Mutations in a minibinder against Immunity protein 51

The target is Immunity protein 51 from Actinomycetes: MTQQPPGELDGARVLQFALIGPAQPATGNTFHFGDFPDVVRGLALACYEGGKSVYLFYCDAEWNVLTDTCHSTSQDAIDQARFEFGGLEFQDL

The starting design is a minibinder of 81 residues: SMEAEIAALIRRVRESGVAEQVLRILRENEGRYFTNVFPRRSFGPERENIENRNAFSFLPEDVEKRRQTVAALEEVIAAQQ

Predicted complex (target, then binder):
Amino acid sequence: MTQQPPGELDGARVLQFALIGPAQPATGNTFHFGDFPDVVRGLALACYEGGKSVYLFYCDAEWNVLTDTCHSTSQDAIDQARFEFGGLEFQDL
Amino acid sequence: SMEAEIAALIRRVRESGVAEQVLRILRENEGRYFTNVFPRRSFGPERENIENRNAFSFLPEDVEKRRQTVAALEEVIAAQQ
Repeated sequence: MTQQPPGELDGARVLQFALIGPAQPATGNTFHFGDFPDVVRGLALACYEGGKSVYLFYCDAEWNVLTDTCHSTSQDAIDQARFEFGGLEFQDL
Repeated sequence: SMEAEIAALIRRVRESGVAEQVLRILRENEGRYFTNVFPRRSFGPERENIENRNAFSFLPEDVEKRRQTVAALEEVIAAQQ
């Protein structure tokens, strides 16, 4: 897993990120449906130009975006992430 | 709107074939906050387009949203008979 995401994911500017490894177990509080192409290995908070929402991007080991959740603030996005995974440490990009 | 959010969820449920699963989770998690997440759709610059939303949260206090969603899921399941 690359230690940092690119500065931009899916056209959105990355603000913060966290890595997911053995120290970040899934909590079981979120239900994922459908066929996901890979395992989540990183999380990134990102904003689109001109947008007011903060996206939490769920990424694989190459920082490809697998799915997302959408939030009003960065703190809301972080709260959702901590609801889903333990041991998260978010870093500024 | 609530109606638009429910319609978007139902479309994702039909797409993934998980109506019975989602209905069960809604019934088993009444009074609890939880989130249903689907695989990402492709989209270009995106601000708040509900059609591209990949996650749908249910709050304990949102009784009407939950009730309408249950009814819509029951219709999906019935149509599969």

The site centres on a target strand, T30 to F33, which pairs with the binder's first strand through backbone hydrogen bonds. Target F31 and F33 also meet the binder's second helix, and target F83 touches the loop after that helix. A later binder loop reaches a more polar patch that includes target D10, T67 and D68. All structures and outcomes here are computed, and none has been confirmed by experiment. Each mutant is made from the baseline, the best design so far.

1. F38Y gives a large loss in predicted binding relative to the baseline. Binder F38, just past the first strand, rests against target F33, and its backbone hydrogen-bonds to target T67. Tyrosine adds only a hydroxyl, yet the mutant has no reliable bound structure. There may be no room or polar partner for that group.

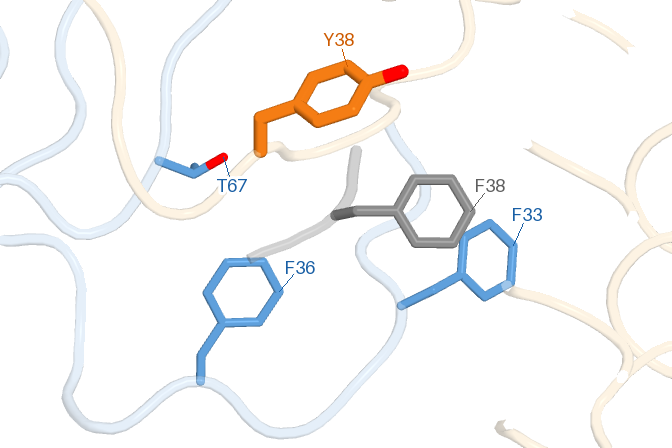
F38Y is laid onto the baseline pose near target F33, F36 and T67, with the old side chain gray, the new one orange and target residues blue. The close-ups each come from a single predicted structure, whose polar contacts are dashed; the description keeps to bonds found in a majority of the models.

2. Modelled binding for V37T/E48Y is far weaker than for the baseline. Binder V37 pairs its backbone with target F31 and F33 and touches target T30, H32 and T67, while binder E48, in a loop, hydrogen-bonds to target S53. The mutant cannot be placed with confidence, so the effects of a polar strand residue and a bulky loop residue remain entangled.

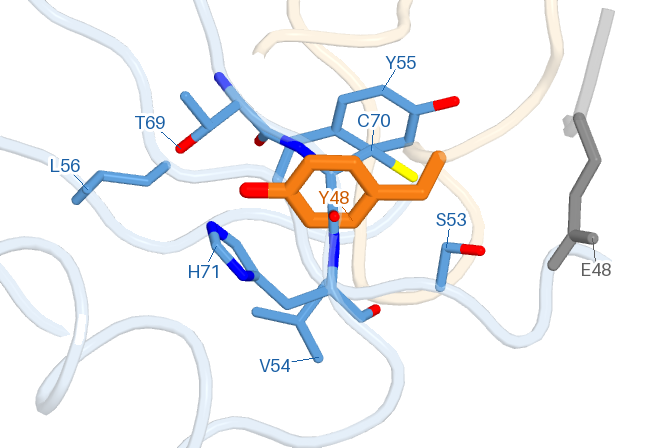
E48Y is overlaid on the baseline pose near target S53, Y55 and C70.

3. The predicted outcome for F43P, set against the baseline, is a gain. Either residue at this loop position only grazes target D10. Nearby, binder G44 gains a backbone hydrogen bond to target D10 and binder R47 meets target C70, while binder R40 stops packing against target D10. Proline restricts the backbone and may help by shaping the loop. F43P is carried forward.

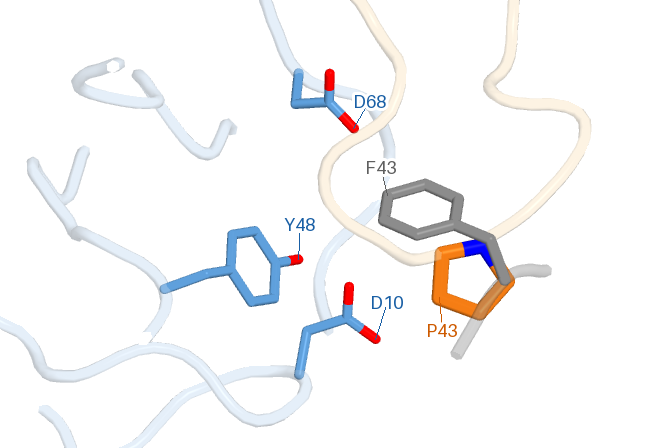
F43P is shown with target D10, Y48 and D68.

4. Placed in the baseline, R32K is predicted to be very unfavorable to binding. Binder R32, in the loop before the first strand, hydrogen-bonds to target N29 and the backbone of target G28. Lysine keeps the charge, but no dependable complex emerges. Arginine's broad, branched tip may bridge these partners in a way that a single amine cannot.

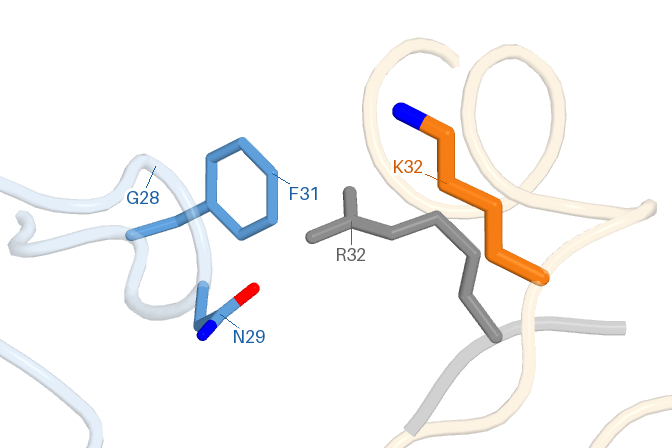
R32K is laid onto the baseline pose beside target G28, N29 and F31.

5. For V37R/F38N, computed binding shows a large loss against the baseline. Binder V37 sits against target T30 and H32, and binder F38 against target F33. A long charged residue and a small polar one probably suit this packing poorly, but the mutant's placement is uncertain and neither mutation is isolated.

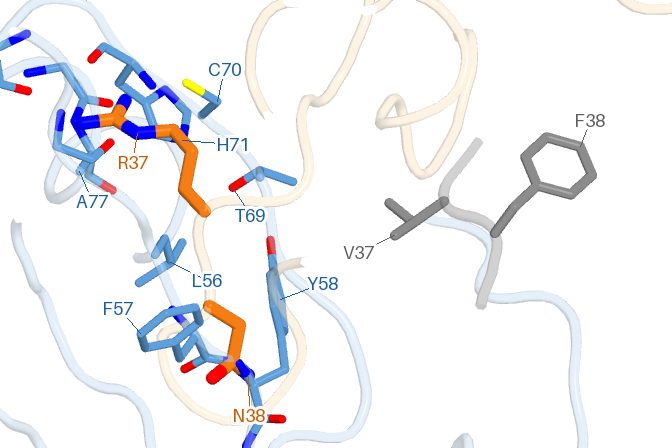
V37R/F38N is overlaid on the baseline pose, with target residues including F57, T69 and C70.

6. Binding for R32K/A55S is expected to be far weaker than for the baseline. Binder A55, in the second strand, makes only glancing contact with target T69, and the mutant has no trustworthy pose. Replacing binder R32, the partner of target G28 and N29, is already very costly alone, so this says little about serine.

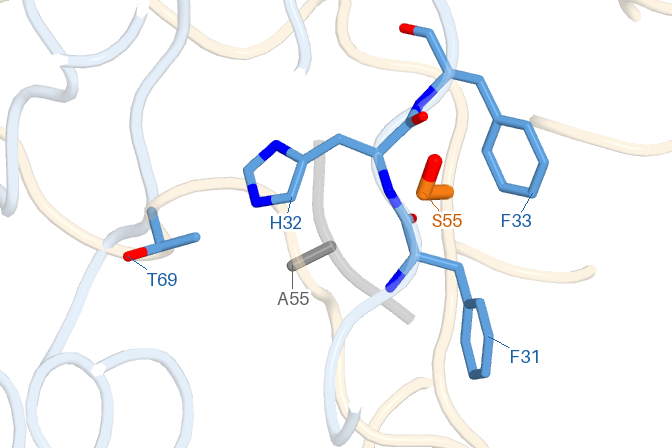
A55S is laid onto the baseline pose with target F31, H32, F33 and T69.

7. Compared with the baseline, the modelled outcome for F34N/N36Q is a large loss. In the binder's first strand, F34 lies against target F31 and N36 against target F33. Losing the contact between aromatic rings is a plausible cause, although without a reliable complex the longer amide at position 36 cannot be excluded.

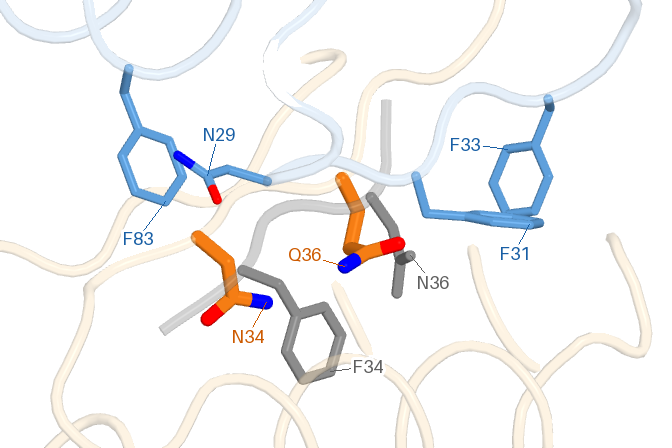
F34N/N36Q is shown with target N29, F31, F33 and F83.

8. Introducing T35Q/F38I/P45L into the baseline is predicted to harm binding greatly. Binder T35 pairs its backbone with target N29 and F31, binder F38 touches target F33, and binder P45, further along the loop, touches target Y48. Strand and loop change together and the bound arrangement is unresolved, so no single mutation can be blamed.

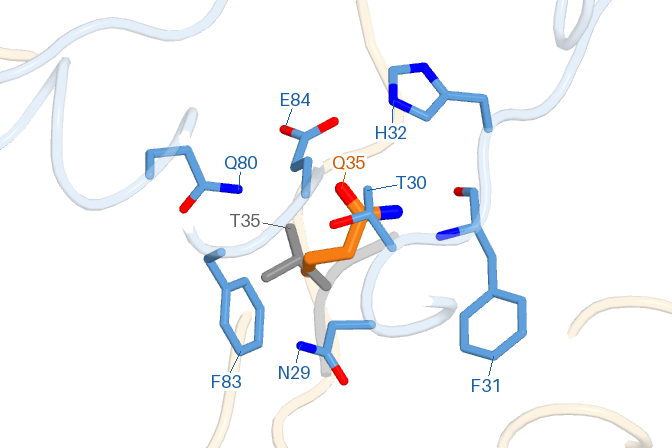
T35Q is overlaid on the baseline pose near target N29, T30, F31 and Q80.

9. N36L gives a gain in predicted binding over the baseline. Asparagine at this strand position touches target F33, whereas leucine reaches both target F31 and F33, and a hydrocarbon likely suits those rings better than an amide. Binder A55 also settles against target T69, while binder G44, P45 and R47 lose their contacts with target D10, Y48 and C70, respectively. N36L joins the baseline.

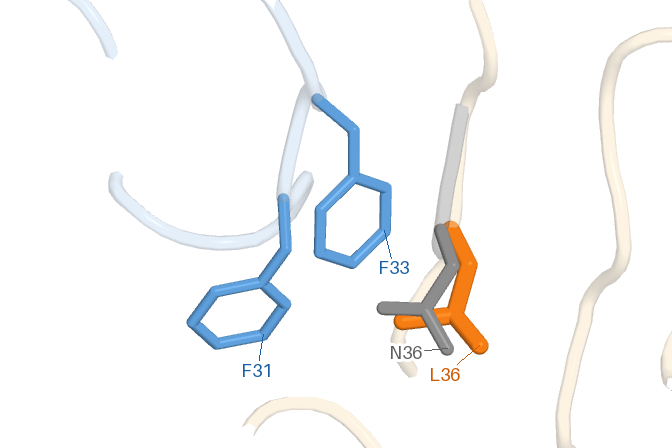
N36L is shown with target F31 and F33.

10. Computed binding for V37N is far weaker than for the baseline. The strand pairing survives, and asparagine even adds hydrogen bonds to target H32 and T67. Packing against target T30 passes to binder T35, and binder E48 loses its bond to target S53. The new hydrogen bonds probably fail to repay the cost of taking an amide out of water and putting it where valine fits.

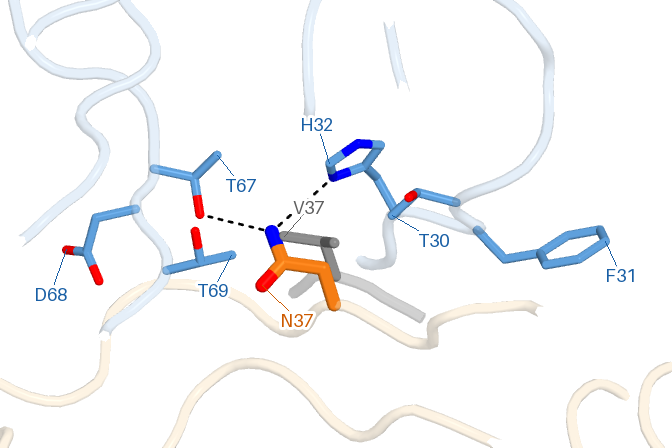
V37N is shown with target T30, F31, H32 and T67.

11. The predicted outcome for V18T/Y33P, relative to the baseline, is a gain. Binder position 18, in the second helix, still touches target F33, and loop position 33 still touches target F83. Binder T35 and P45 pick up contacts with target T30 and Y48, while binder N54 loses its bond to the side chain of target D68. Proline may steady the entry to the strand, but neither mutation is tested alone. Both are carried forward.

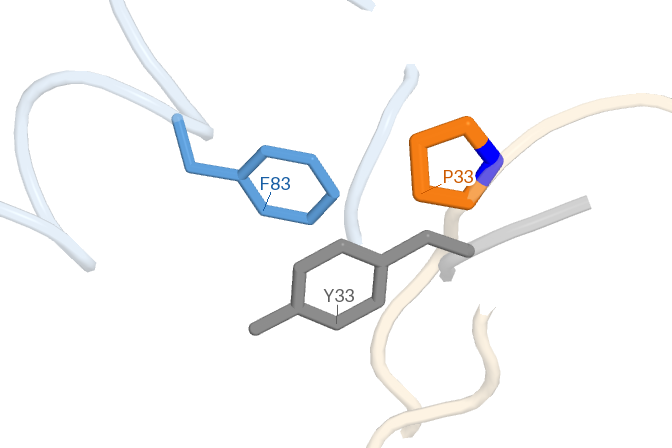
Y33P is shown with target F83.

12. In the baseline, N54D is expected to be unfavorable to binding. Binder N54, in a loop, hydrogen-bonds to the backbone of target D68. Aspartate lacks the amide donor and brings a negative charge close to that acidic residue. Repulsion and the lost bond likely outweigh a new backbone hydrogen bond from binder G44 to target Y48.

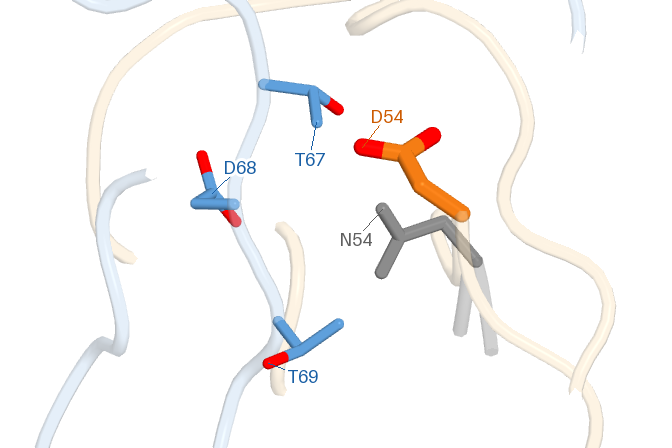
N54D is shown with target T67, D68 and T69.

13. For L36V, modelled binding comes out about level with the baseline. Valine still touches target F31 and F33, suggesting that either aliphatic side chain serves. Binder E48 gains hydrogen bonds to the backbone of target K52 and S53, and binder V37 loses contact with target T30. The baseline keeps leucine.

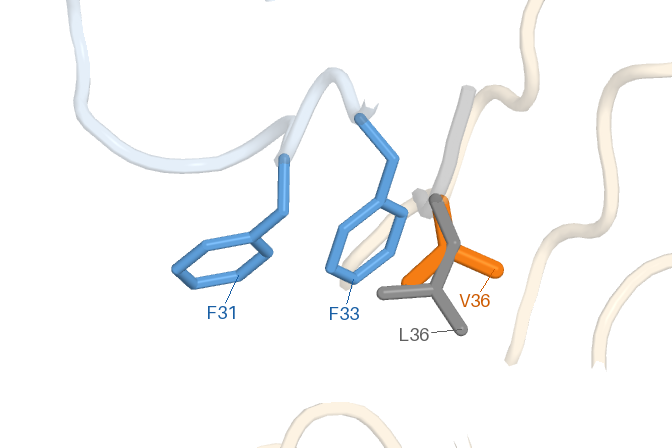
L36V is shown with target F31 and F33.

14. Predicted binding for F34N is weaker than for the baseline. Phenylalanine lies against target F31, whereas asparagine scarcely reaches target F31 or N29. Hydrogen bonds from binder T35 to target N29 and from binder N54 to target D68 also disappear. New contacts elsewhere with target Q80, T67 and D10 do not compensate, which suggests that the ring helps seat the strand.

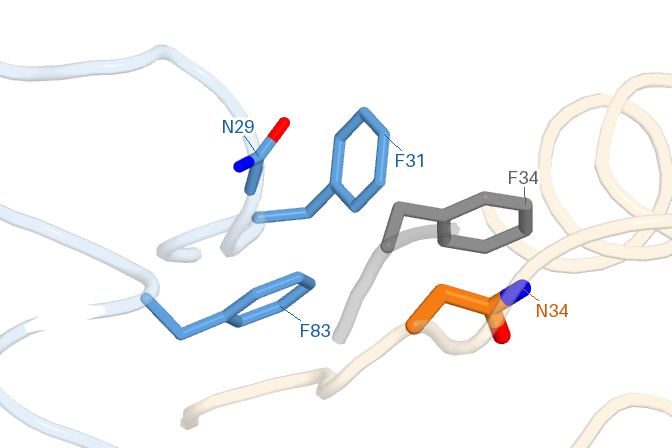
F34N is shown with target N29, F31 and F83.

15. Against the baseline, the computed outcome for F38I is a loss. Isoleucine still touches target F33, and the binder gains contacts with target F31 and Q80. However, binder R40 loses its salt bridge to target D10, and binder V37 and P45 lose contact with target T30 and Y48. Phenylalanine's shape may matter here as well as its nonpolar character.

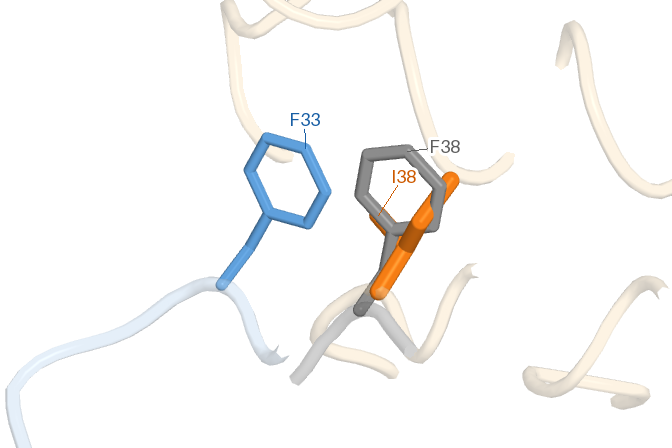
F38I is shown with target F33.

16. Added to the baseline, T18V/Q21V/R40S is predicted to favor binding. Helix positions 18 and 21 stay against target F33, now both as valine, with position 18 back to its starting residue. In the loop, binder R40's salt bridges to target D10 and D68 give way to a serine hydrogen bond to target D68. Binder T35 meets target Q80, while binder I25 and V37 lose contact with target F33 and T30. This mutant alone cannot apportion the credit, and all three mutations are kept.

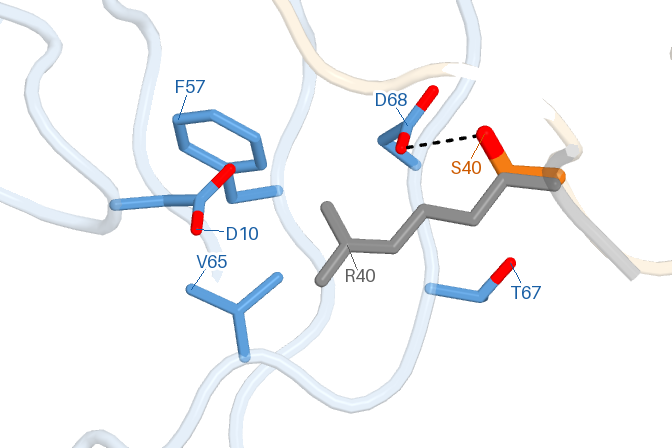
R40S is shown with target D10, T67 and D68.

17. V21Q/A55S gives rough parity with the baseline in predicted binding. Glutamine keeps the contact with target F33, serine keeps the one with target T69, and binder I25 regains target F33. Both positions appear to tolerate these polar residues, unless opposing effects cancel. The baseline is unchanged.

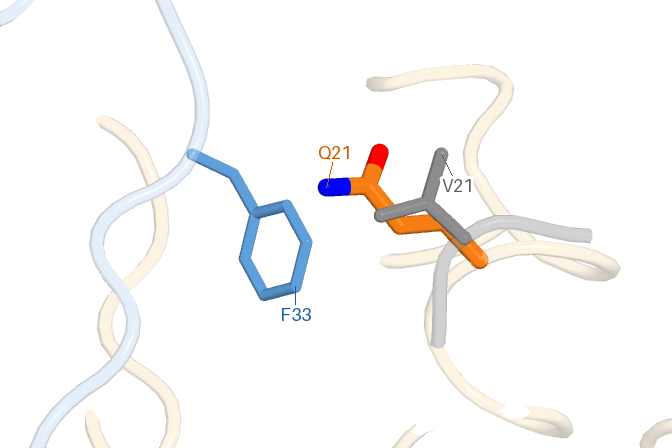
V21Q is shown with target F33.

18. Modelled binding for S40R is weaker than for the baseline. Arginine replaces serine's hydrogen bond with salt bridges to target D10 and D68 and lies along target V65, L66 and T67. Other binder residues gain contacts with target T30, T67 and D68 but lose those with target Q80, T69 and Y55. The contacts do not readily explain the result, though this isolated reversal supports serine, which stays.

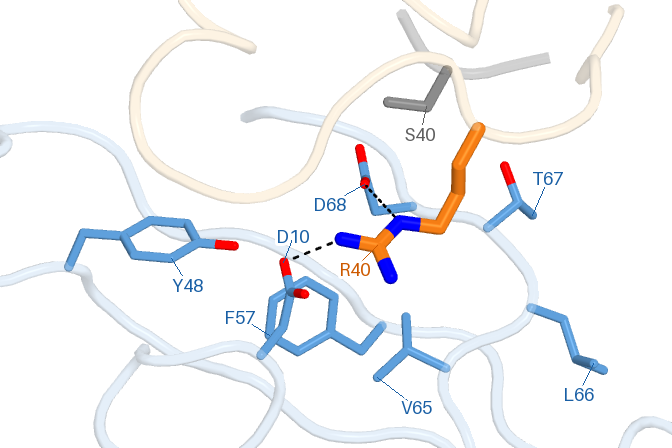
S40R is shown with target D10, V65, L66, T67 and D68.

The best design overall is mutant 16, which differs from the start by Q21V/Y33P/N36L/R40S/F43P. It has a confidently modelled interface and is predicted to bind far better than the start.

Its sequence is: SMEAEIAALIRRVRESGVAEVVLRILRENEGRPFTLVFPSRSPGPERENIENRNAFSFLPEDVEKRRQTVAALEEVIAAQQ

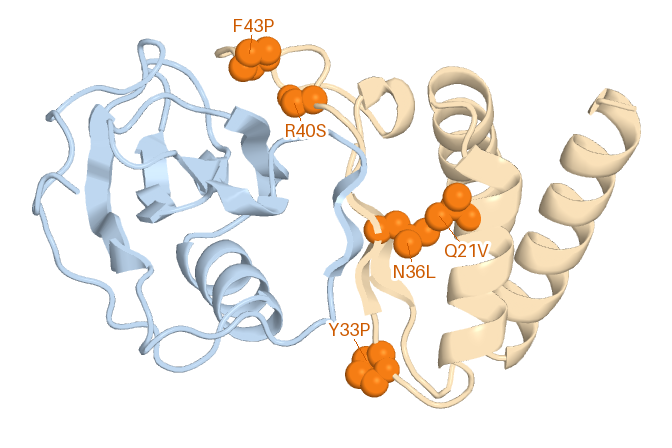
The final complex has the target in pale blue and the binder in pale orange, with side chains that differ from the start as orange spheres.

The predictions favor a binder strand that pairs with target N29, F31 and F33 through the backbones of binder T35 and V37, with nonpolar side chains around the two target rings. In the binder, that means phenylalanine at 34 and 38, leucine or valine at 36, and valine at 37. The second helix adds cover through V18, V21, V22 and I25, and positions 18 and 21 appear to tolerate some polarity.

In the binder's loops, the predictions favor arginine over lysine at 32, proline at 43, and neutral hydrogen-bonding residues, S40 and N54, beside target D68. Proline at 33 fits against target F83, though its own contribution is untested. They disfavor asparagine at 34 or 37, tyrosine or isoleucine at 38, and a negative charge at 54. As binder N37 and R40 show, extra hydrogen bonds or salt bridges need not improve predicted binding.